Interviewer: The target is a ferredoxin from Streptomycetaceae: MTVQDPARVPDNATGRFYVNVECTDCDTCRCVAPDFFARNDEAGYSYVLRQPETEDDEDAVYEAMDCCPADAICEDE

The starting design is an antibody Fv: VH: QVQLVQSGAEVKKPGASVKVSCKAFGYTFTKHSIHWVRQAPGQGLEWVGWIIPKVGLTRYAQKFQGRVTMTRDTSISTAYMELSRLRSDDTAVYYCARRRAGIGSSALVYWGQGTMVTVSS VL: DIQMTQSPSSVSASVGDRVTIACQASQSTRNYLNWYQQRPGKAPQLLIYKASKLHSGVPSRFSGSGSGTDFTLTINSLQPEDFATYYCQQKSQGTLTFGGGTKLEIK

In silico complex, binder last:
């Protein structure tokens, strides 16, 4: 909104959450929320595999977001 | 109802280690990270680290790196924090804490009762 | 590394006063800033999350504002139960940082 956001990785499923290019290819999000994050093995980054639909889904995504060491997982407002 | 119950007070000498436990009730233990936060008498809050119980992954504040080990036993829904090479300025109340579901931040809502660890010669 | 500076370290005020507490981050990319109240001998309690959102059950006299690096907690019409210590807290790079605290005392 105020500062230009880093570009999104291209593989993200369309929706509210996304991974950006600051991803450092750790595996935290894929360990915390494996139903919602996957790795692009060729390029070496994580992306949103599918968007959360339930409150339990959203909680898993928020846990991954909070633990990301690169702050690379974002939510569109 | 989410509840975190911690082990009792400890008195230790410098150079020793302490292991504090945090037993979780009222939710699926593997669904949420557990944070550890300490507070020396009359001082502010200081984040120590977190553990992800599902996989055992940890992250520690730089100040504690090399002296703290966080573990868990998922069969009894219990997280542990062990601090080694204790010194007098490690005297503090140690809390475990968990975020609230659904708020999208590392806002810690559920707190254990705290464990007083006293390090004195 | 993001560092959190909280001011003032203490403040004296009377019931009915308006009190403002500031928290400044050395750098911020998002509004991951939370405010806590801690009464003596008790664990902290969440007041405000994401800079301005009121946690469930918190009275409306509490409000949070700010963005970027500068954040404010405001208590309108101070009540006797509000005399406590207040902390800001930010998450960055998978780690948490608390401000140094502000002790609010009865004048």
């Amino acid at each position: 909104m105020t500062v230009q956001d880093p570009a999104r990785v291209p593989d993200n499923a369309t929706g509210r959450f996304y991974v950006n290019v600051e991803c450092t290819d750790c595996d935290t999000c894929r360990c915390v929320a494996p139903d919602f994050f996957a790795r692009n093995d060729e390029a070496g980054y994580s992306y949103v595999l599918r968007q959360p639909e339930t409150e339990d889904d959203e909680d898993a995504v928020y846990e991954a977001m909070d633990c990301c060491p690169a702050d690379a997982i974002c939510e569109d407002e | 109802q989410v509840q975190l119950v911690q082990s009792g007070a400890e008195v230790k000498k410098p150079g020793a280690s302490v292991k504090v436990s945090c037993k979780a009730f009222g939710y699926t233990f593997t669904k949420h990270s557990i944070h550890w936060v300490r507070q020396a008498p009359g001082q502010g809050l200081e984040w120590v680290g977190w553990i992800i119980p599902k996989v055992g992954l940890t992250r520690y504040a730089q100040k504690f790196q090399g002296r703290v080990t966080m573990t868990r036993d998922t069969s009894i829904s219990t997280a542990y924090m062990e601090l080694s090479r204790l010194r007098s300025d490690d005297t503090a109340v140690y809390y475990c804490a968990r975020r609230r579901a659904g708020i999208g931040s590392s806002a810690l809502v559920y707190w254990g009762q705290g464990t007083m660890v006293t390090v004195s010669s | 590394d993001i560092q959190m500076t909280q001011s003032p370290s203490s403040v004296s005020a009377s019931v009915g006063d308006r009190v403002t507490i500031a928290c400044q981050a050395s750098q911020s990319t998002r509004n991951y800033l939370n405010w806590y109240q801690q009464r003596p001998g008790k664990a902290p309690q969440l007041l405000i999350y994401k800079a301005s959102k009121l946690h469930s059950g918190v009275p409306s006299r509490f409000s949070g504002s700010g963005s970027g690096t500068d954040f404010t907690l405001t208590i309108n019409s101070l009540q006797p139960e509000d005399f406590a210590t207040y902390y800001c807290q930010q998450k960055s790079q998978g780690t948490l940082t608390f401000g140094g605290g502000t002790k609010l005392e009865i004048k």

Where do they meet?

Designer: At an acidic, largely helical patch. The heavy chain reaches target Asp56, Asp59, Glu63 and Asp66 and covers Cys31, Val32 and Cys67, while the light chain extends to Asp71 and Glu75. All structures and binding outcomes here are computed, not measured. Numbering runs sequentially along each chain, with antibody residues marked heavy or light; unmarked residues are the target's.

Interviewer: What happens with heavy p.Trp50Phe, in CDR-H2?

Designer: The prediction is about level, so the start remains the running best. Either ring rests against Cys67, suggesting the smaller one suffices. Heavy His32 gains a hydrogen bond to Asp59, and heavy Arg59 reaches Cys67 and Pro69, without net benefit.

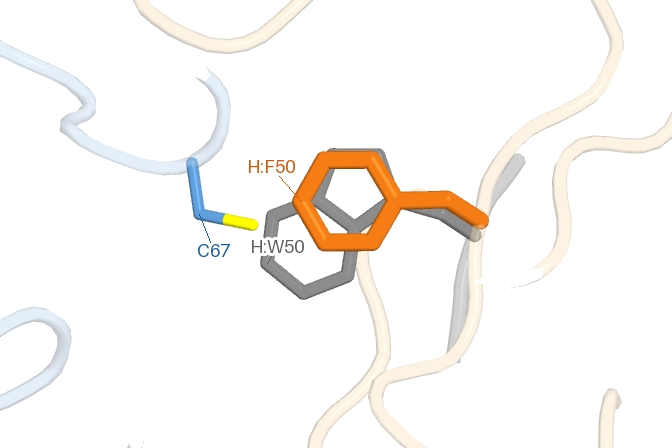
Heavy p.Trp50Phe beside Cys67, with the old side chain gray, the new one orange and target residues blue. Dashes in these pictures mark polar contacts in a single prediction; some don't hold up in repeat predictions, and the text doesn't count them.

Interviewer: And heavy p.Leu57Ser, in the same loop?

Designer: It roughly ties in silico and is set aside. Leucine leans on Thr28, whereas the small, polar serine finds no lasting partner, so that contact seems dispensable.

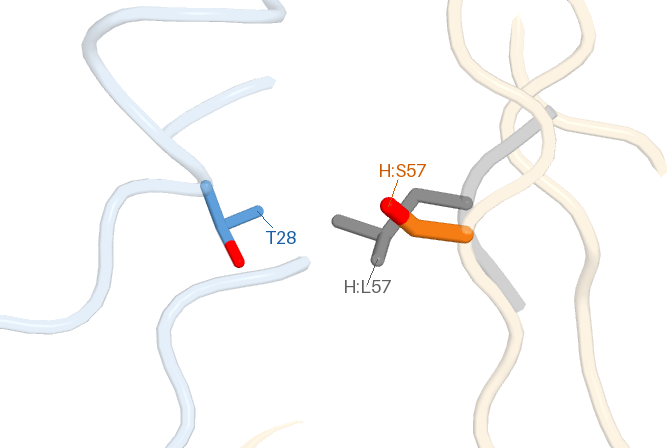
Heavy p.Leu57Ser near target Thr28.

Interviewer: What about light p.His55Gln, in CDR-L2?

Designer: It comes out ahead in the prediction and becomes the running best. Neither residue holds a stable contact with the target, and light Lys91 loses its hydrogen bond to the Met65 backbone. The contacts don't explain the gain.

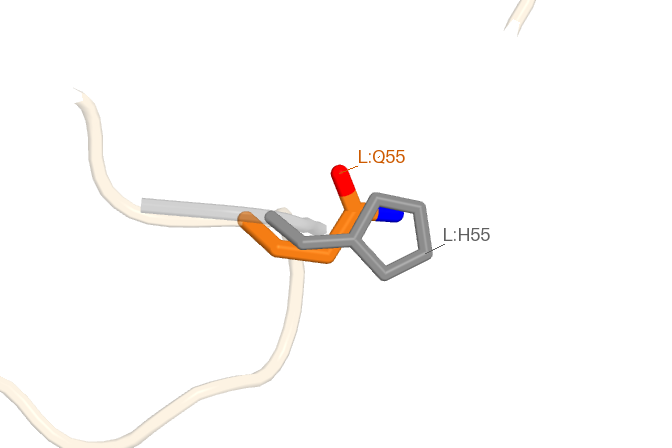
Light p.His55Gln, with no target residue close enough to draw.

Interviewer: The next step changes both CDR3 loops: heavy p.Ser105Gly + light p.Lys91Leu. How does it fare?

Designer: It brings a predicted gain, and both mutations join the running best. Heavy Gly105 keeps serine's backbone hydrogen bond to Asp66. Light Leu91 still lies against Asp66 but gives up lysine's salt bridge to it. Elsewhere, heavy Lys31 settles against Asp56, heavy Arg59 bonds to the Cys67 backbone and light Tyr32 meets Met65, while heavy Arg99 leaves Tyr62. Glycine's flexibility or leucine's lower cost of burial may improve the fit, but neither mutation can be credited alone.

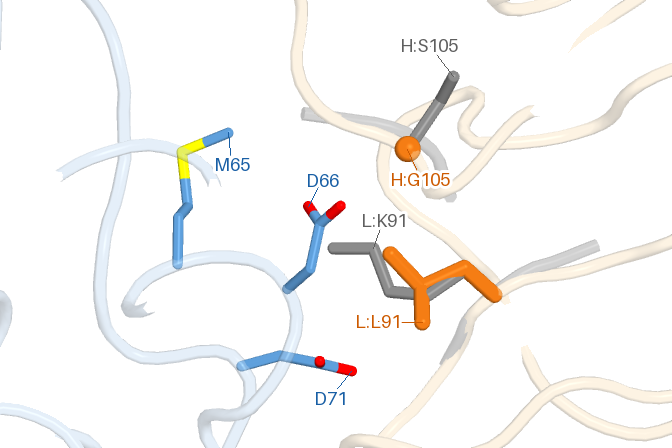
Heavy p.Ser105Gly + light p.Lys91Leu with target Met65, Asp66 and Asp71.

Interviewer: What does heavy p.Arg99Asn do in CDR-H3?

Designer: The prediction hardly moves, so arginine stays. Its salt bridges to Asp59 and Glu63, and its packing against Glu63, give way to a hydrogen bond with Glu63. A neutral donor apparently serves about as well.

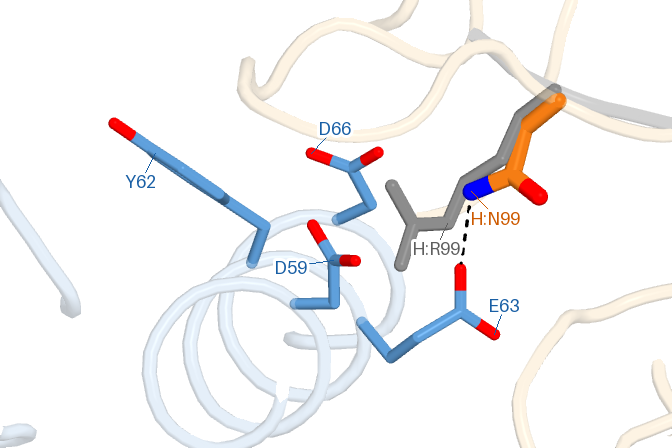
Heavy p.Arg99Asn with target Asp59, Tyr62, Glu63 and Asp66.

Interviewer: And heavy p.Ser33Lys + heavy p.Val55Tyr, in CDR-H1 and CDR-H2?

Designer: The pair underperforms in silico and is dropped. Heavy Ser33 hydrogen-bonds to Glu63 through both backbone and side chain. Lysine keeps the backbone bond, forms a salt bridge and presses against Glu63 and Cys67. Tyrosine extends valine's Cys31 contact to Val32. However, packing is lost between heavy Lys31 and Asp56, and between heavy Ile52 and Cys67. Added bulk may displace these neighbors, though either mutation could be responsible.

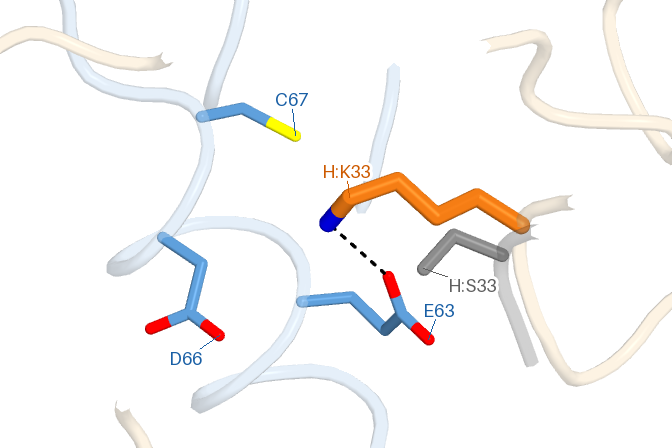
Heavy p.Ser33Lys with target Glu63, Asp66 and Cys67.

Interviewer: How about heavy p.Ser33Asp alone?

Designer: That is a large predicted loss, and serine stays. No reliable pose emerges, so the new contacts are unknown. A plausible cause is repulsion: a hydroxyl that donates a hydrogen bond to Glu63 becomes a negative charge facing it.

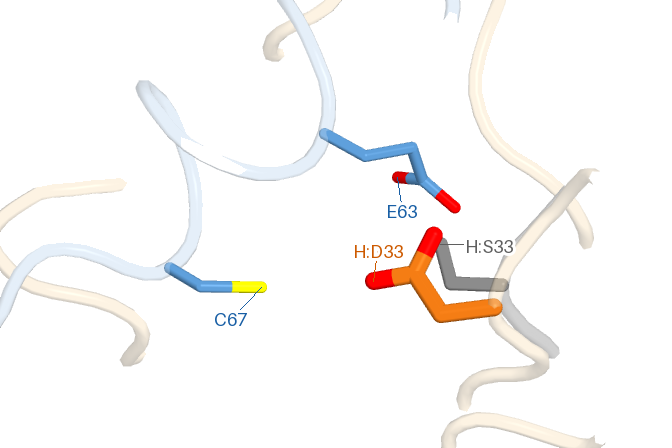
Heavy p.Ser33Asp laid onto the earlier design's pose, with target Glu63 and Cys67.

Interviewer: What comes of heavy p.Gly104Ser, in CDR-H3?

Designer: It is about even in silico and isn't kept. Glycine only grazes Tyr62, Met65 and Asp66. Serine sits against Tyr62 and Met65, but light Tyr32 loses Met65, so one contact may simply replace another.

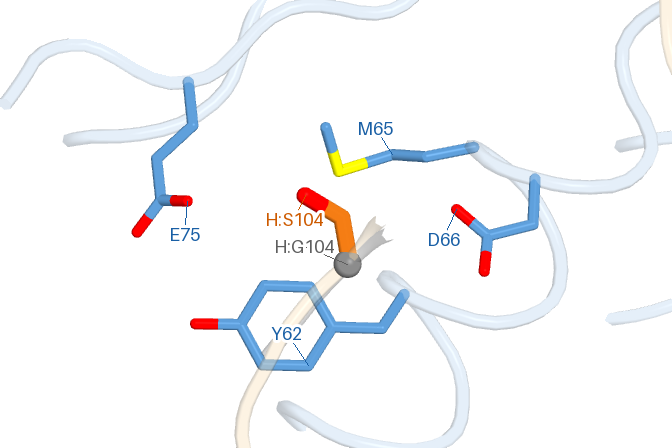
Heavy p.Gly104Ser with target Tyr62, Met65, Asp66 and Glu75.

Interviewer: And heavy p.Arg59His + light p.Tyr32Phe, in CDR-H2 and CDR-L1?

Designer: With little predicted change, the running best stands. Histidine lacks arginine's hydrogen bond to the Cys67 backbone, and light Gly94 loses its backbone bond to Cys68. Phenylalanine covers Met65 as tyrosine does, suggesting the ring is enough for that contact.

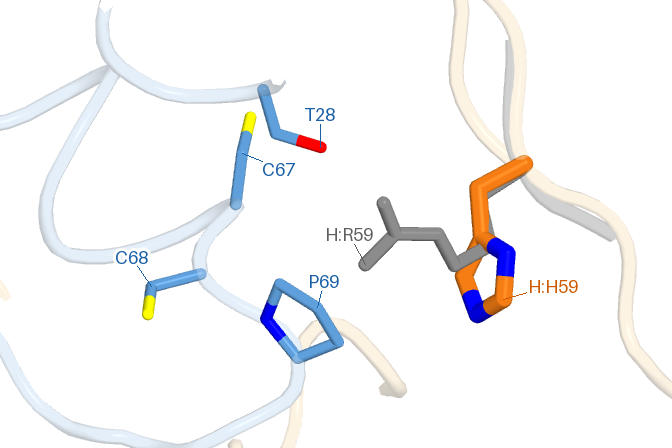
Heavy p.Arg59His with target Thr28, Cys67, Cys68 and Pro69.

Interviewer: How does heavy p.Ile52Tyr, in CDR-H2, compare?

Designer: It lands roughly level in the prediction, so isoleucine remains. Packing shifts from Cys67 to Val32 and Glu63. There seems to be room for a ring, but no reward.

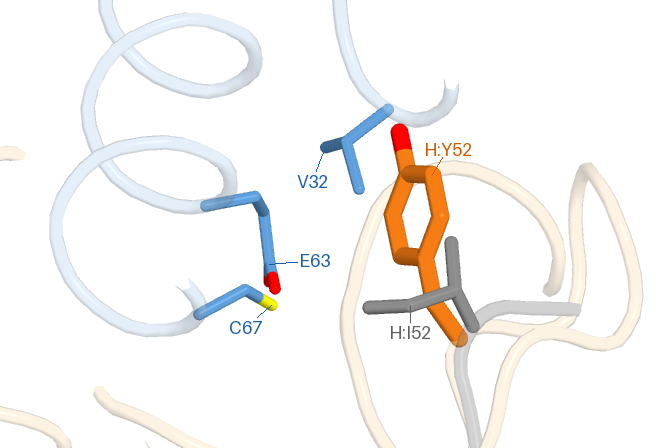
Heavy p.Ile52Tyr with target Val32, Glu63 and Cys67.

Interviewer: This step pairs CDR-H3 with CDR-L3: heavy p.Gly104Ser + light p.Gln93Asn. The result?

Designer: A near tie in silico, and neither is carried forward. Serine rests on Tyr62, which glycine only brushes, and light Tyr32 again loses Met65. Asparagine retains glutamine's backbone bond to Asp71, and its shorter amide adds a hydrogen bond to the Pro69 backbone.

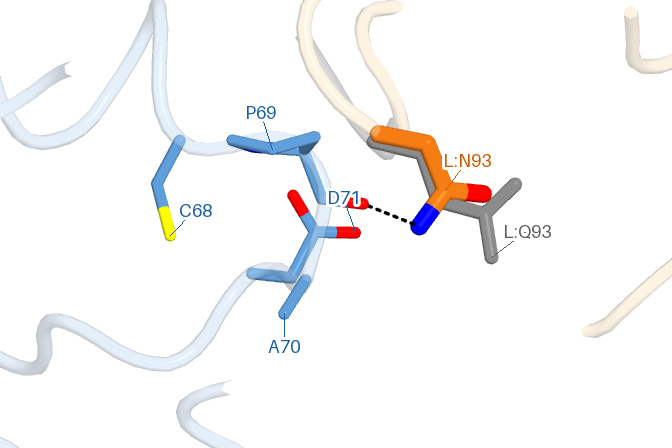
Light p.Gln93Asn with target Cys68, Pro69, Ala70 and Asp71.

Interviewer: What about heavy p.Ser106Tyr, in CDR-H3?

Designer: The predicted outcome is much the same, so serine stays. Tyrosine keeps the backbone bond to Asp66, trades the side-chain bond for one to Glu63, and lies against both. Heavy Ile52 gains Val32 and Glu63 contacts, and light Lys50 pairs with Glu77. Perhaps offsetting this, light Ser92 and light Gly94 lose their bonds to Asp71 and Cys68, respectively.

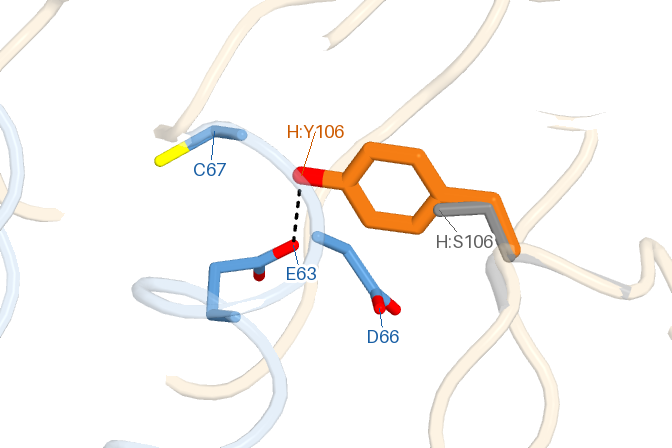
Heavy p.Ser106Tyr with target Glu63, Asp66 and Cys67.

Interviewer: And light p.Gln93Lys?

Designer: It comes out neither clearly ahead nor behind in the prediction, and isn't adopted. Lysine preserves the backbone bond to Asp71 and lies along Pro69 and Asp71, but forms no salt bridge. Light Ser92 meanwhile loses its Asp71 bond.

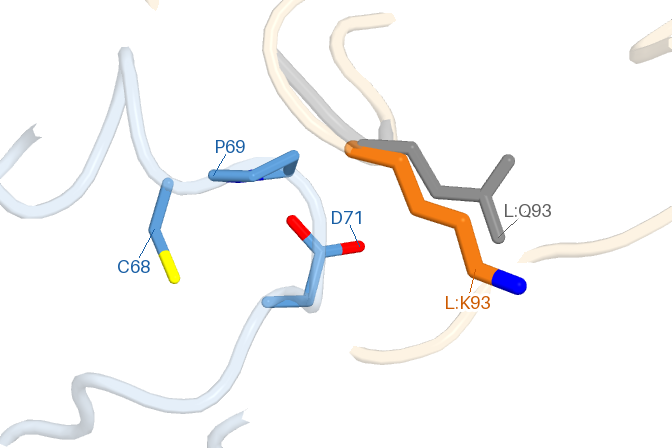
Light p.Gln93Lys with target Cys68, Pro69 and Asp71.

Interviewer: What follows from heavy p.His32Tyr + heavy p.Ala101Arg, in CDR-H1 and CDR-H3?

Designer: No appreciable predicted change, so the running best holds. Tyrosine keeps histidine's packing against Asp59 and adds a hydrogen bond. Where alanine skims Asp59, arginine forms salt bridges with Glu55, Asp56 and Asp59. Heavy Ile52 gains Val32, while heavy Lys31 loses its packing against Asp56. The cost of stripping water from those charges may cancel their attraction.

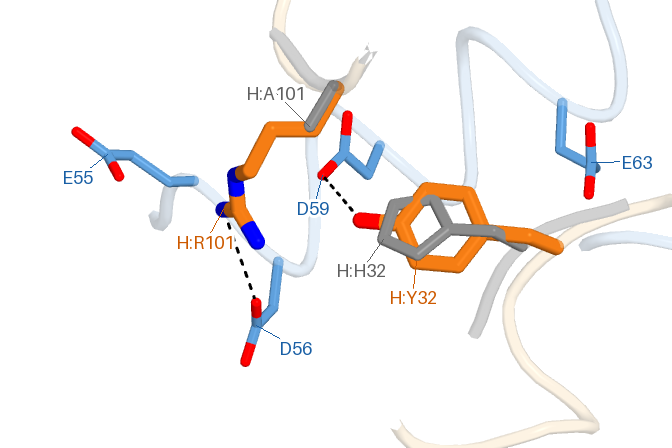
Heavy p.His32Tyr + heavy p.Ala101Arg with target Glu55, Asp56, Asp59 and Glu63.

Interviewer: And heavy p.Ser106Ala + light p.Gln93Asn?

Designer: The pair performs comparably in silico and is left out. Alanine loses serine's side-chain bond to Asp66 but keeps the backbone one. Asparagine again holds Asp71 and adds the Pro69 backbone bond. Either the hydroxyl matters little or the mutations offset each other.

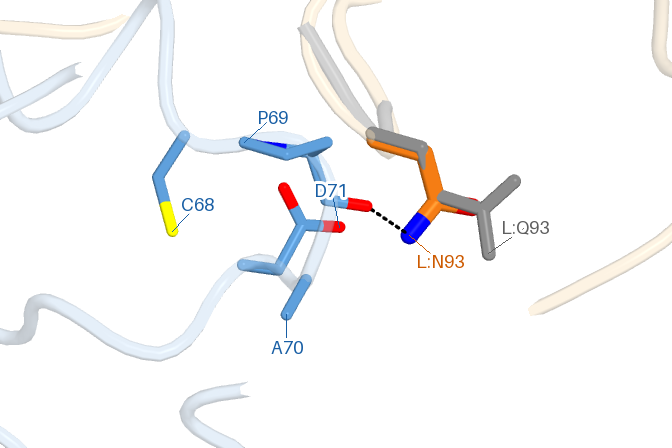
Light p.Gln93Asn beside target Cys68, Pro69, Ala70 and Asp71.

Interviewer: Which design is best overall?

Designer: The one carrying light p.His55Gln + heavy p.Ser105Gly + light p.Lys91Leu. It far outperforms the start in silico, with a confidently predicted interface.

Its sequence is: VH: QVQLVQSGAEVKKPGASVKVSCKAFGYTFTKHSIHWVRQAPGQGLEWVGWIIPKVGLTRYAQKFQGRVTMTRDTSISTAYMELSRLRSDDTAVYYCARRRAGIGGSALVYWGQGTMVTVSS VL: DIQMTQSPSSVSASVGDRVTIACQASQSTRNYLNWYQQRPGKAPQLLIYKASKLQSGVPSRFSGSGSGTDFTLTINSLQPEDFATYYCQQLSQGTLTFGGGTKLEIK

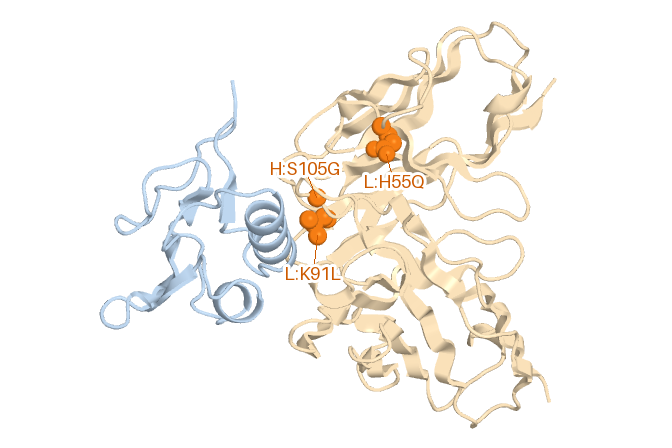
The final complex, with the target pale blue, the binder pale orange and side chains differing from the start as orange spheres.

Interviewer: So what does this target want from a binder?

Designer: The predictions favor hydrogen-bond donors fitted closely to its acids. Heavy Ser33 at Glu63 is the clearest case, alongside backbone bonds from heavy Gly102 to Asp59 and from heavy Gly105 and heavy Ser106 to Asp66. Heavy Lys31, light Arg30 and light Lys50 pair with Asp56, Asp71 and Glu75, though no step tests them.

For packing, either ring tried suits heavy 50 over Cys67 and light 32 over Met65, and heavy 52 accepts isoleucine or tyrosine. The predictions also favor heavy Gly105 together with nonpolar light Leu91 and, for unclear reasons, light Gln55.

They argue against an acid at heavy 33, and against bulky residues at heavy 33 and 55 together. Extra positive charge or extra contacts alone give no dependable predicted gain, even on so acidic a surface.